# Nanobody substitutions at a helix and strand of a bacterial response regulatory domain

The site on this bacterial response regulatory domain-containing protein posed a mixed chemical problem. A helix presented two acidic side chains between an arginine and a methionine, while a neighbouring strand offered backbone hydrogen-bonding groups. A nanobody had to accommodate charge, nonpolar surface and backbone geometry within a small area. All structures and effects on binding were computed, not measured.

Target sequence: MAAILVVDDEPEIVTLLRFVLEQDGHAVASAVHGMDALEKLGIEPPDPARALPNLIVLDIMMPVMDGYQLNMRLQSHPRTKEIPILVLTAKGQKMRDLFEMAPNVAAYVQKPFDPKMLRELISGILTSRKDKNG

Starting nanobody: QVQLQESGGGLVQAGGSLRLSCAASGNTSSIAAMGWYRQAPGKEREFVAGINTRGSTLYADSVKGRFTISRDNAKNTVYLQMNSLKPEDTAVYYCAVRERLGGGIILGFNYWGQGTQVTVSS

Predicted complex (target, then binder):
Amino acid sequence: MAAILVVDDEPEIVTLLRFVLEQDGHAVASAVHGMDALEKLGIEPPDPARALPNLIVLDIMMPVMDGYQLNMRLQSHPRTKEIPILVLTAKGQKMRDLFEMAPNVAAYVQKPFDPKMLRELISGILTSRKDKNG
Amino acid sequence: QVQLQESGGGLVQAGGSLRLSCAASGNTSSIAAMGWYRQAPGKEREFVAGINTRGSTLYADSVKGRFTISRDNAKNTVYLQMNSLKPEDTAVYYCAVRERLGGGIILGFNYWGQGTQVTVSS
Repeated sequence: MAAILVVDDEPEIVTLLRFVLEQDGHAVASAVHGMDALEKLGIEPPDPARALPNLIVLDIMMPVMDGYQLNMRLQSHPRTKEIPILVLTAKGQKMRDLFEMAPNVAAYVQKPFDPKMLRELISGILTSRKDKNG
Repeated sequence: QVQLQESGGGLVQAGGSLRLSCAASGNTSSIAAMGWYRQAPGKEREFVAGINTRGSTLYADSVKGRFTISRDNAKNTVYLQMNSLKPEDTAVYYCAVRERLGGGIILGFNYWGQGTQVTVSS
């Protein structure tokens, strides 16, 4: 029962994630790259009334604005810096070090992934955030 | 499971220094990164610094240039050298870890120590 933004340029991944996450009762929105995500979050252009997701699922390798650039923008912006990020990435991604220390990165997952394990991981992230704040 | 023990806190005058330690024990091969968070009275817990097993580091802006995180891989221990301390650095400091699961998954900073008190007097 959470709002989730999926940022991935691969339509098959977005379709899979929507299917499995909506079965858990989550509302799923999508963006095809970093600039699309910033618009949907109301960061560029600024829209401070825009509703924010409870979790962002983020692929690193995307056109226009990659996931590293997006995450840096999210970490530095007061409206988004507290939103947990789950990173999806191809095996052997060299930018892993930069995401491993980022405090807003709640998990880092290599593709290909088990959809059941991903659902459980996301549920744990969302539950953990409520316990911390509540 | 990993167990964490912080030490090195105490009372210090403004401008002084302290060195915090966090020793990890148990299933330490699962550790992908270690870090420090702090929580001042009436405030939210905030990130201070992190280091991964390859030695890459990240610092909160409020501590850059004053704090240094380092790691002793042989002892599974991380250190936080805190220089030029200010009263606003007064907080409970928590050690935290990111764990590696099988299947290419690395968790967030989800596992915490009990904390060590740092008090900086003016």

Numbering ran sequentially along each chain, without an antibody scheme. In the starting model, the binder's CDR2 loop faced target Asp97, Glu100 and Met101 on the helix, and CDR3 paired with the backbone of target Ala106, Tyr108 and Gln110. Each nanobody mutant was compared with the parent sequence, meaning the best design at that point.

## The acidic helix and the adjoining strand

The first mutant combined Asn52→Gly and Leu58→Glu in CDR2. Both original residues lay against target Met101, and the asparagine also hydrogen-bonded to target Asp97 and Glu100. The mutant underperformed in silico. Glutamate still contacted the methionine, but glycine made neither hydrogen bond, and binder Arg54 and Ser56 lost their links to target Glu100 and Asp97, respectively. Removing the amide may have loosened this polar network.

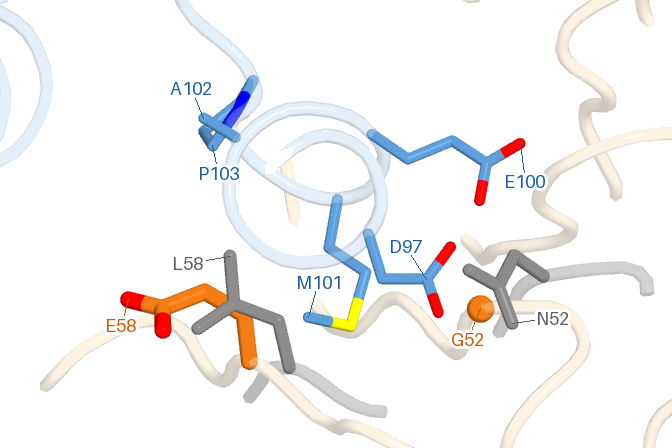
Asn52→Gly and Leu58→Glu are shown with old side chains in gray, new ones in orange, and target residues including Asp97, Glu100 and Met101 in blue. Dashes in these pictures mark polar contacts in a single prediction; only those that persist from model to model count as bonds in the text.

In CDR3, Glu99→Leu replaced a residue with no persistent target contact, and Ile105→Thr one that rested on target Val109 and Met117. A large predicted loss followed. The mutant could not be placed reliably on the target, leaving no contacts to explain the result or implicate either substitution.

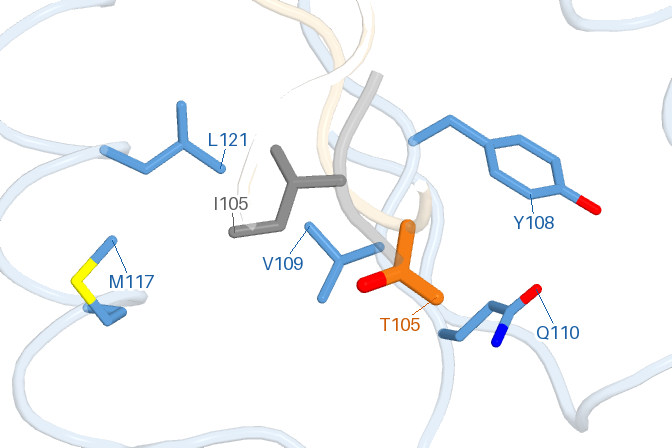
Ile105→Thr is overlaid on the parent's pose near target Val109, Met117 and Leu121.

Arg54→Lys was paired with Gly108→Ser. The CDR2 arginine had formed salt bridges with target Asp97 and Glu100, close to the like charge of target Arg96, and the CDR3 glycine had shared a backbone hydrogen bond with target Ala106. This pair underperformed severely in silico and gave no dependable binding geometry. Lysine may span two carboxylates less well than arginine, and a side chain at binder position 108 may crowd the paired backbones.

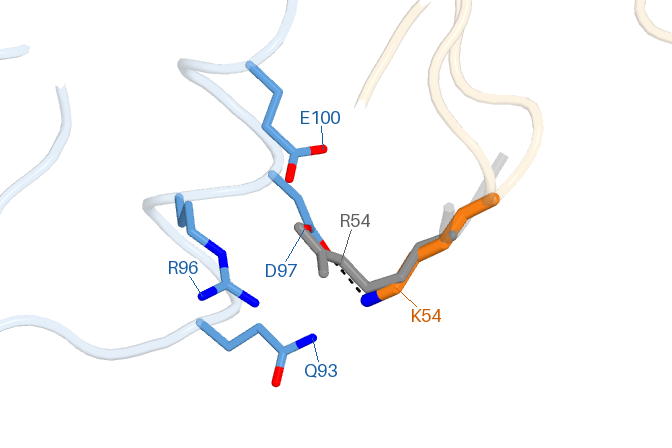
Arg54→Lys is shown beside target Arg96, Asp97 and Glu100.

Gly103→Asp, at a CDR3 position without stable contacts, accompanied Ile105→Thr, which again replaced the side chain lying on target Val109 and Met117. The result was a predicted gain, and both substitutions entered the parent sequence. Aspartate grazed target Met117, threonine lightly touched target Tyr108, Val109, Met117 and Leu121, and binder Gly104 lost its backbone bond to target Gln110. These contacts did not account for the gain, but threonine was evidently acceptable in this setting.

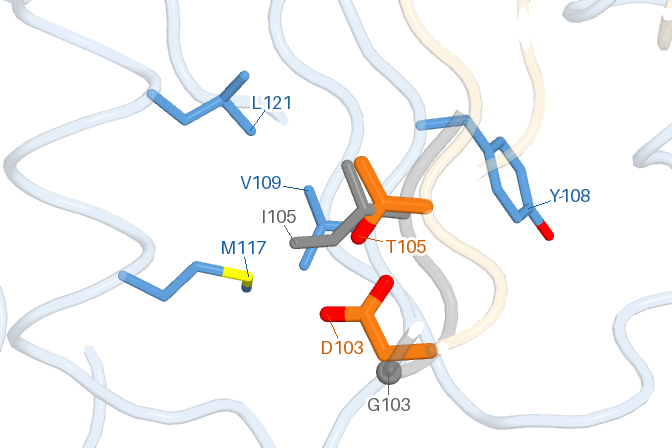
Gly103→Asp and Ile105→Thr are shown with target Tyr108, Val109, Met117 and Leu121.

Arg54→Glu reversed the charge facing target Asp97 and Glu100, while Leu107→Met changed a CDR3 residue that brushed target Ala106, Ala107 and Leu121. The predicted loss was large, and the complex was poorly defined. Repulsion from placing a carboxylate beside two others was a likely cause, although it was not tested alone.

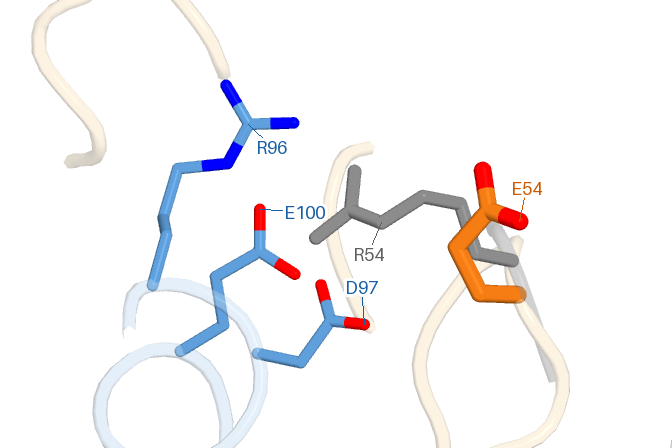
Arg54→Glu is shown with target Arg96, Asp97 and Glu100.

Ile51→Tyr in CDR2 and Asp103→Ile in CDR3 altered residues in marginal contact with target Met101 and Met117, respectively. In silico, the mutant fell far below the parent sequence, with no credible bound arrangement. The bulky tyrosine might have disturbed CDR2, or isoleucine might have suited the CDR3 loop less well than aspartate.

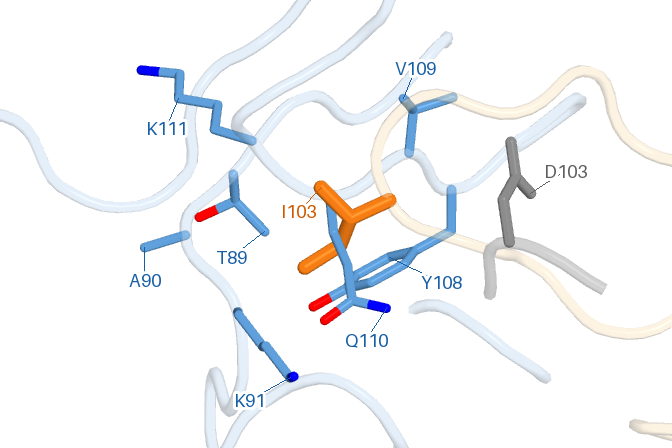
Asp103→Ile is overlaid on the parent's pose near target Tyr108, Val109, Gln110 and Lys111.

## The helix end and the CDR3 backbone pairing

Ser56→Asn changed a CDR2 residue that hydrogen-bonded to target Asp97 and contacted target Met101. Alongside it, Arg98→Ile removed a CDR3 side chain bonded to the backbone of target Glu100, Ala102 and Val105. Together they produced a large predicted loss, and no reliable complex emerged. Arginine can donate hydrogen bonds to several carbonyls at a helix end, so a hydrocarbon replacement probably removed an anchor.

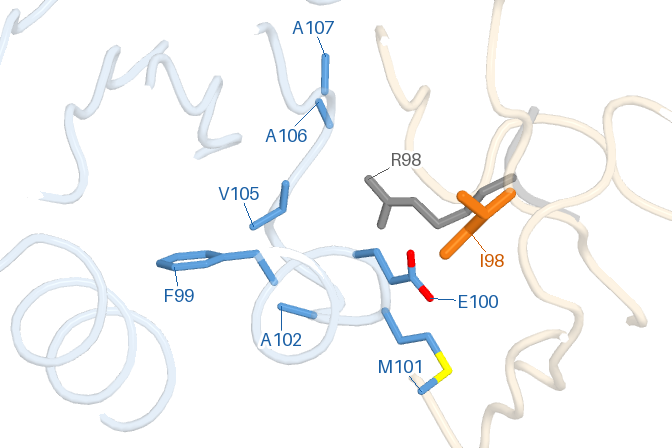
Arg98→Ile is shown near target Glu100, Ala102 and Val105.

Ala33→Val in CDR1 and Phe109→Tyr in CDR3 enlarged residues that only just reached target Glu100 and Met101, respectively. This mutant outperformed the parent sequence in silico and replaced it. Valine nestled against both target residues and tyrosine hydrogen-bonded to the methionine's backbone, although binder Ser56 lost its packing on that methionine. Better filling of space and the added hydroxyl could each have contributed.

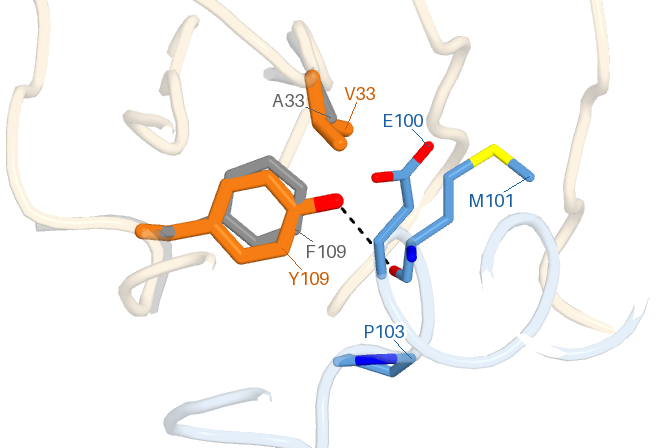
Ala33→Val and Phe109→Tyr are shown with target Glu100, Met101 and Pro103.

Gly104→Ala and Thr105→Ser modified adjacent CDR3 residues that skimmed target Tyr108, with the threonine also near target Val109, Met117 and Leu121. The outcome was a steep predicted loss. Alanine grazed target Arg96, serine took over the backbone bond to target Tyr108 from binder Ile106, and binder Gly108 lost its bond to target Ala106. The pattern suggested that CDR3 had slipped out of register along the strand.

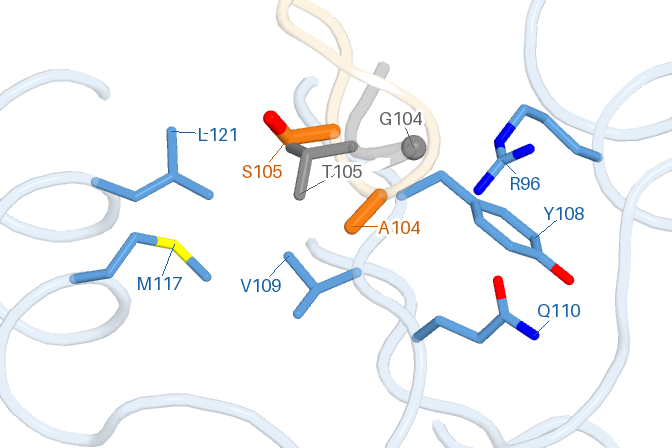
Gly104→Ala and Thr105→Ser are shown with target Arg96, Tyr108, Val109 and Gln110.

In CDR2, Ser56→Leu removed the hydroxyl bonded to target Asp97, and Leu58→Ile reshaped a side chain lying on target Met101 and Ala102. The pair underperformed in silico. Leucine touched the aspartate without a hydrogen bond, and isoleucine kept only the methionine contact. Binder Ile106 gained packing against target Arg96, but binder Tyr109 lost its bond to the target backbone. The two missing hydrogen bonds plausibly outweighed the added contact.

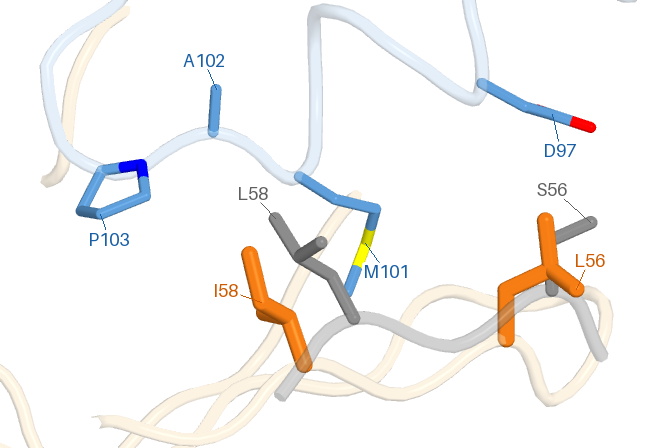
Ser56→Leu and Leu58→Ile are shown beside target Asp97, Met101 and Ala102.

Arg100→Tyr replaced a CDR3 arginine that formed a salt bridge with target Glu100 near target Arg96, and Gly108→Leu replaced the glycine paired with target Ala106. A large loss was predicted. Tyrosine hydrogen-bonded to the glutamate, but leucine lacked the backbone bond, and binder Tyr109 no longer bonded to target Met101. As with serine earlier, binder position 108 may have lacked room for a side chain, though the lost salt bridge could also have mattered.

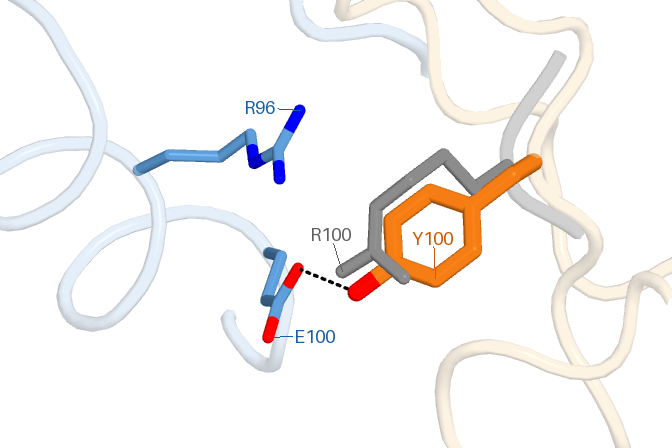
Binder Arg100→Tyr is shown with target Arg96 and Glu100.

Leu58→Met and Leu107→Asp exchanged one leucine resting on target Met101 and Ala102 and another in glancing contact with target Ala106 and Leu121. The mutant underperformed by a wide margin in silico. Methionine preserved both contacts, whereas aspartate found no lasting partner, and packing on target Glu100 passed from binder Arg98 to binder Asn52. These modest shifts explained little, although a charge near nonpolar surface may have been costly.

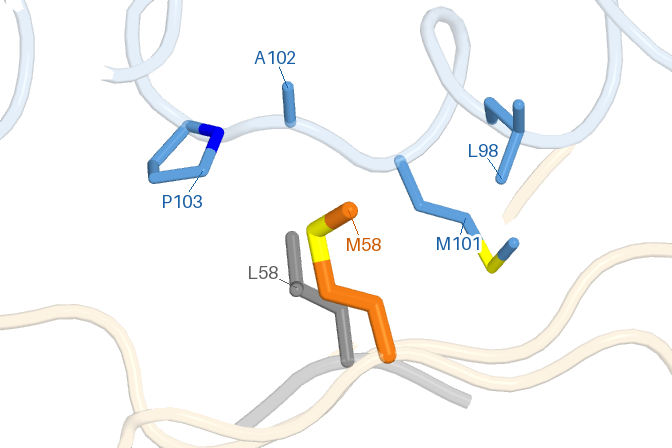
Leu58→Met is shown with target Leu98, Met101, Ala102 and Pro103.

## The helix face and its periphery

Val33→Ile extended the side chain against target Glu100 and Met101, while Arg98→Pro removed the arginine bonded to the backbone of target Glu100, Ala102 and Val105. The predicted loss was severe, and the binder's placement became uncertain. Proline cannot donate those hydrogen bonds and may also have distorted CDR3, so the result said little about isoleucine itself.

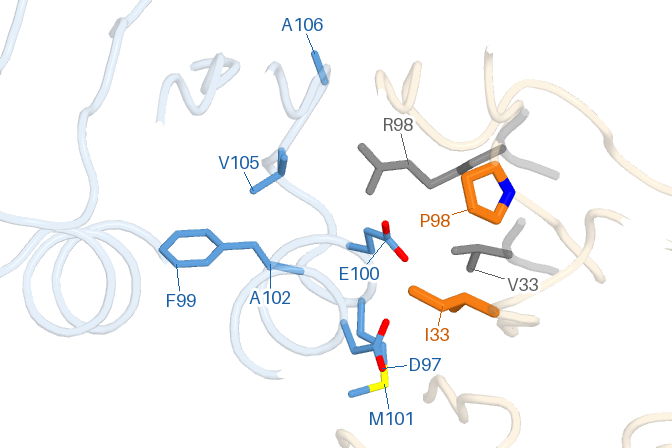
Val33→Ile and Arg98→Pro are shown near target Glu100, Met101, Ala102 and Val105.

Thr28→Ile in CDR1 and Glu99→Ile in CDR3 changed two residues that had no consistent contact with the target. They yielded a predicted gain and were carried forward. Neither isoleucine engaged the target steadily, but binder Tyr109 now leaned on target Pro103. An indirect effect on loop shape was possible, though the contacts gave no firm explanation.

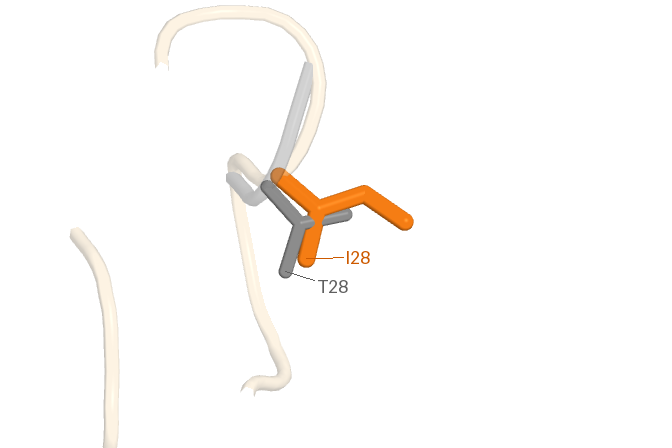
Thr28→Ile is shown with no target residue close enough to draw.

Gly50→Arg added a long side chain where CDR2 had scarcely met target Met101, and Arg98→Asp reversed the charge of the residue bonded to the target backbone at the helix end. The mutant greatly underperformed in silico and had no well-defined bound position. As with isoleucine and proline at binder position 98, the missing hydrogen-bond donors were a likely cause, perhaps compounded by crowding from the new arginine.

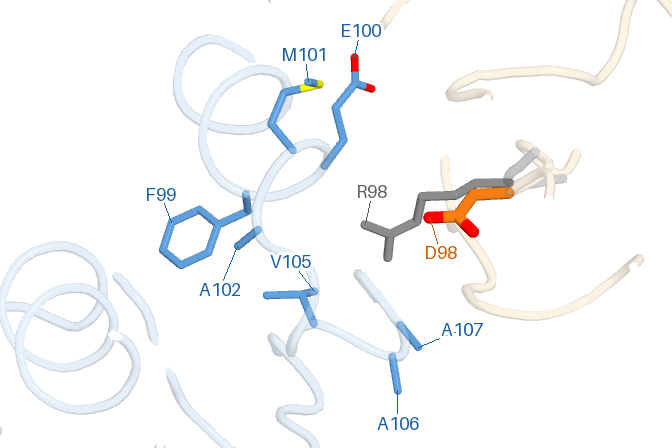
Arg98→Asp is shown near target Glu100, Ala102 and Val105.

Arg54→Lys and Ser56→Pro altered two CDR2 partners of target Asp97, of which the arginine also bridged to target Glu100. This combination brought a large predicted loss. Lysine stayed near target Arg96 and kept only the salt bridge to the aspartate, while proline made faint contact with target Asp97 and Met101. Binder Asn52 also lost its bond to the aspartate, and binder Tyr109 its packing on target Pro103. A depleted network around the acidic pair probably contributed.

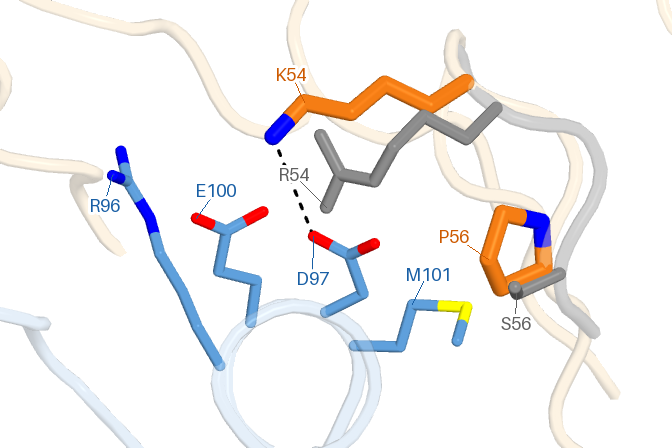
Arg54→Lys and Ser56→Pro are shown with target Arg96, Asp97, Glu100 and Met101.

## The interface as a whole

The best design carried Thr28→Ile, Ala33→Val, Glu99→Ile, Gly103→Asp, Ile105→Thr and Phe109→Tyr. It far outperformed the starting nanobody in silico, and its interface was modelled with confidence.

Final nanobody: QVQLQESGGGLVQAGGSLRLSCAASGNISSIAVMGWYRQAPGKEREFVAGINTRGSTLYADSVKGRFTISRDNAKNTVYLQMNSLKPEDTAVYYCAVRIRLGDGTILGYNYWGQGTQVTVSS

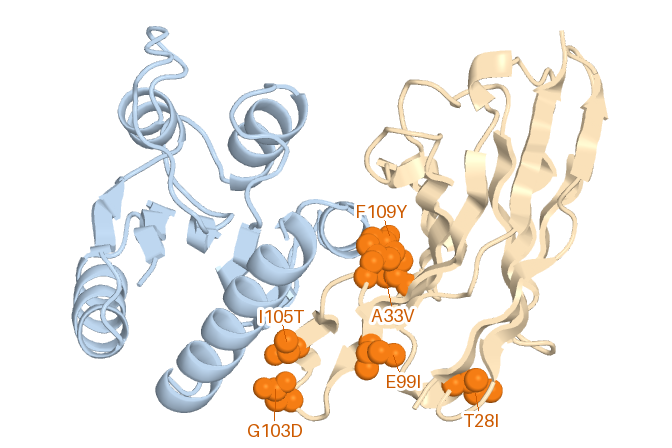
The final complex is shown with the target in pale blue, the binder in pale orange, and side chains that differ from the start as orange spheres.

Because substitutions came in pairs, preferences at single positions remained inferences. The predictions favored hydrogen-bond donors and positive charge opposite target Asp97 and Glu100, supplied by binder Asn52, Arg54 and Ser56, with binder Arg98 holding the backbone at the helix end. Around target Met101 and Pro103, they favored nonpolar packing from binder Val33, Phe47 and Leu58, plus an aromatic ring bearing a donor at binder Tyr109. Along the strand, they favored backbone pairing through binder Ile106 and Gly108, with no side chain at the latter. They disfavored designs that replaced binder Arg54 or Arg98, stripped donors from CDR2, put acidic residues at binder positions 58 or 107, or shifted the register of CDR3.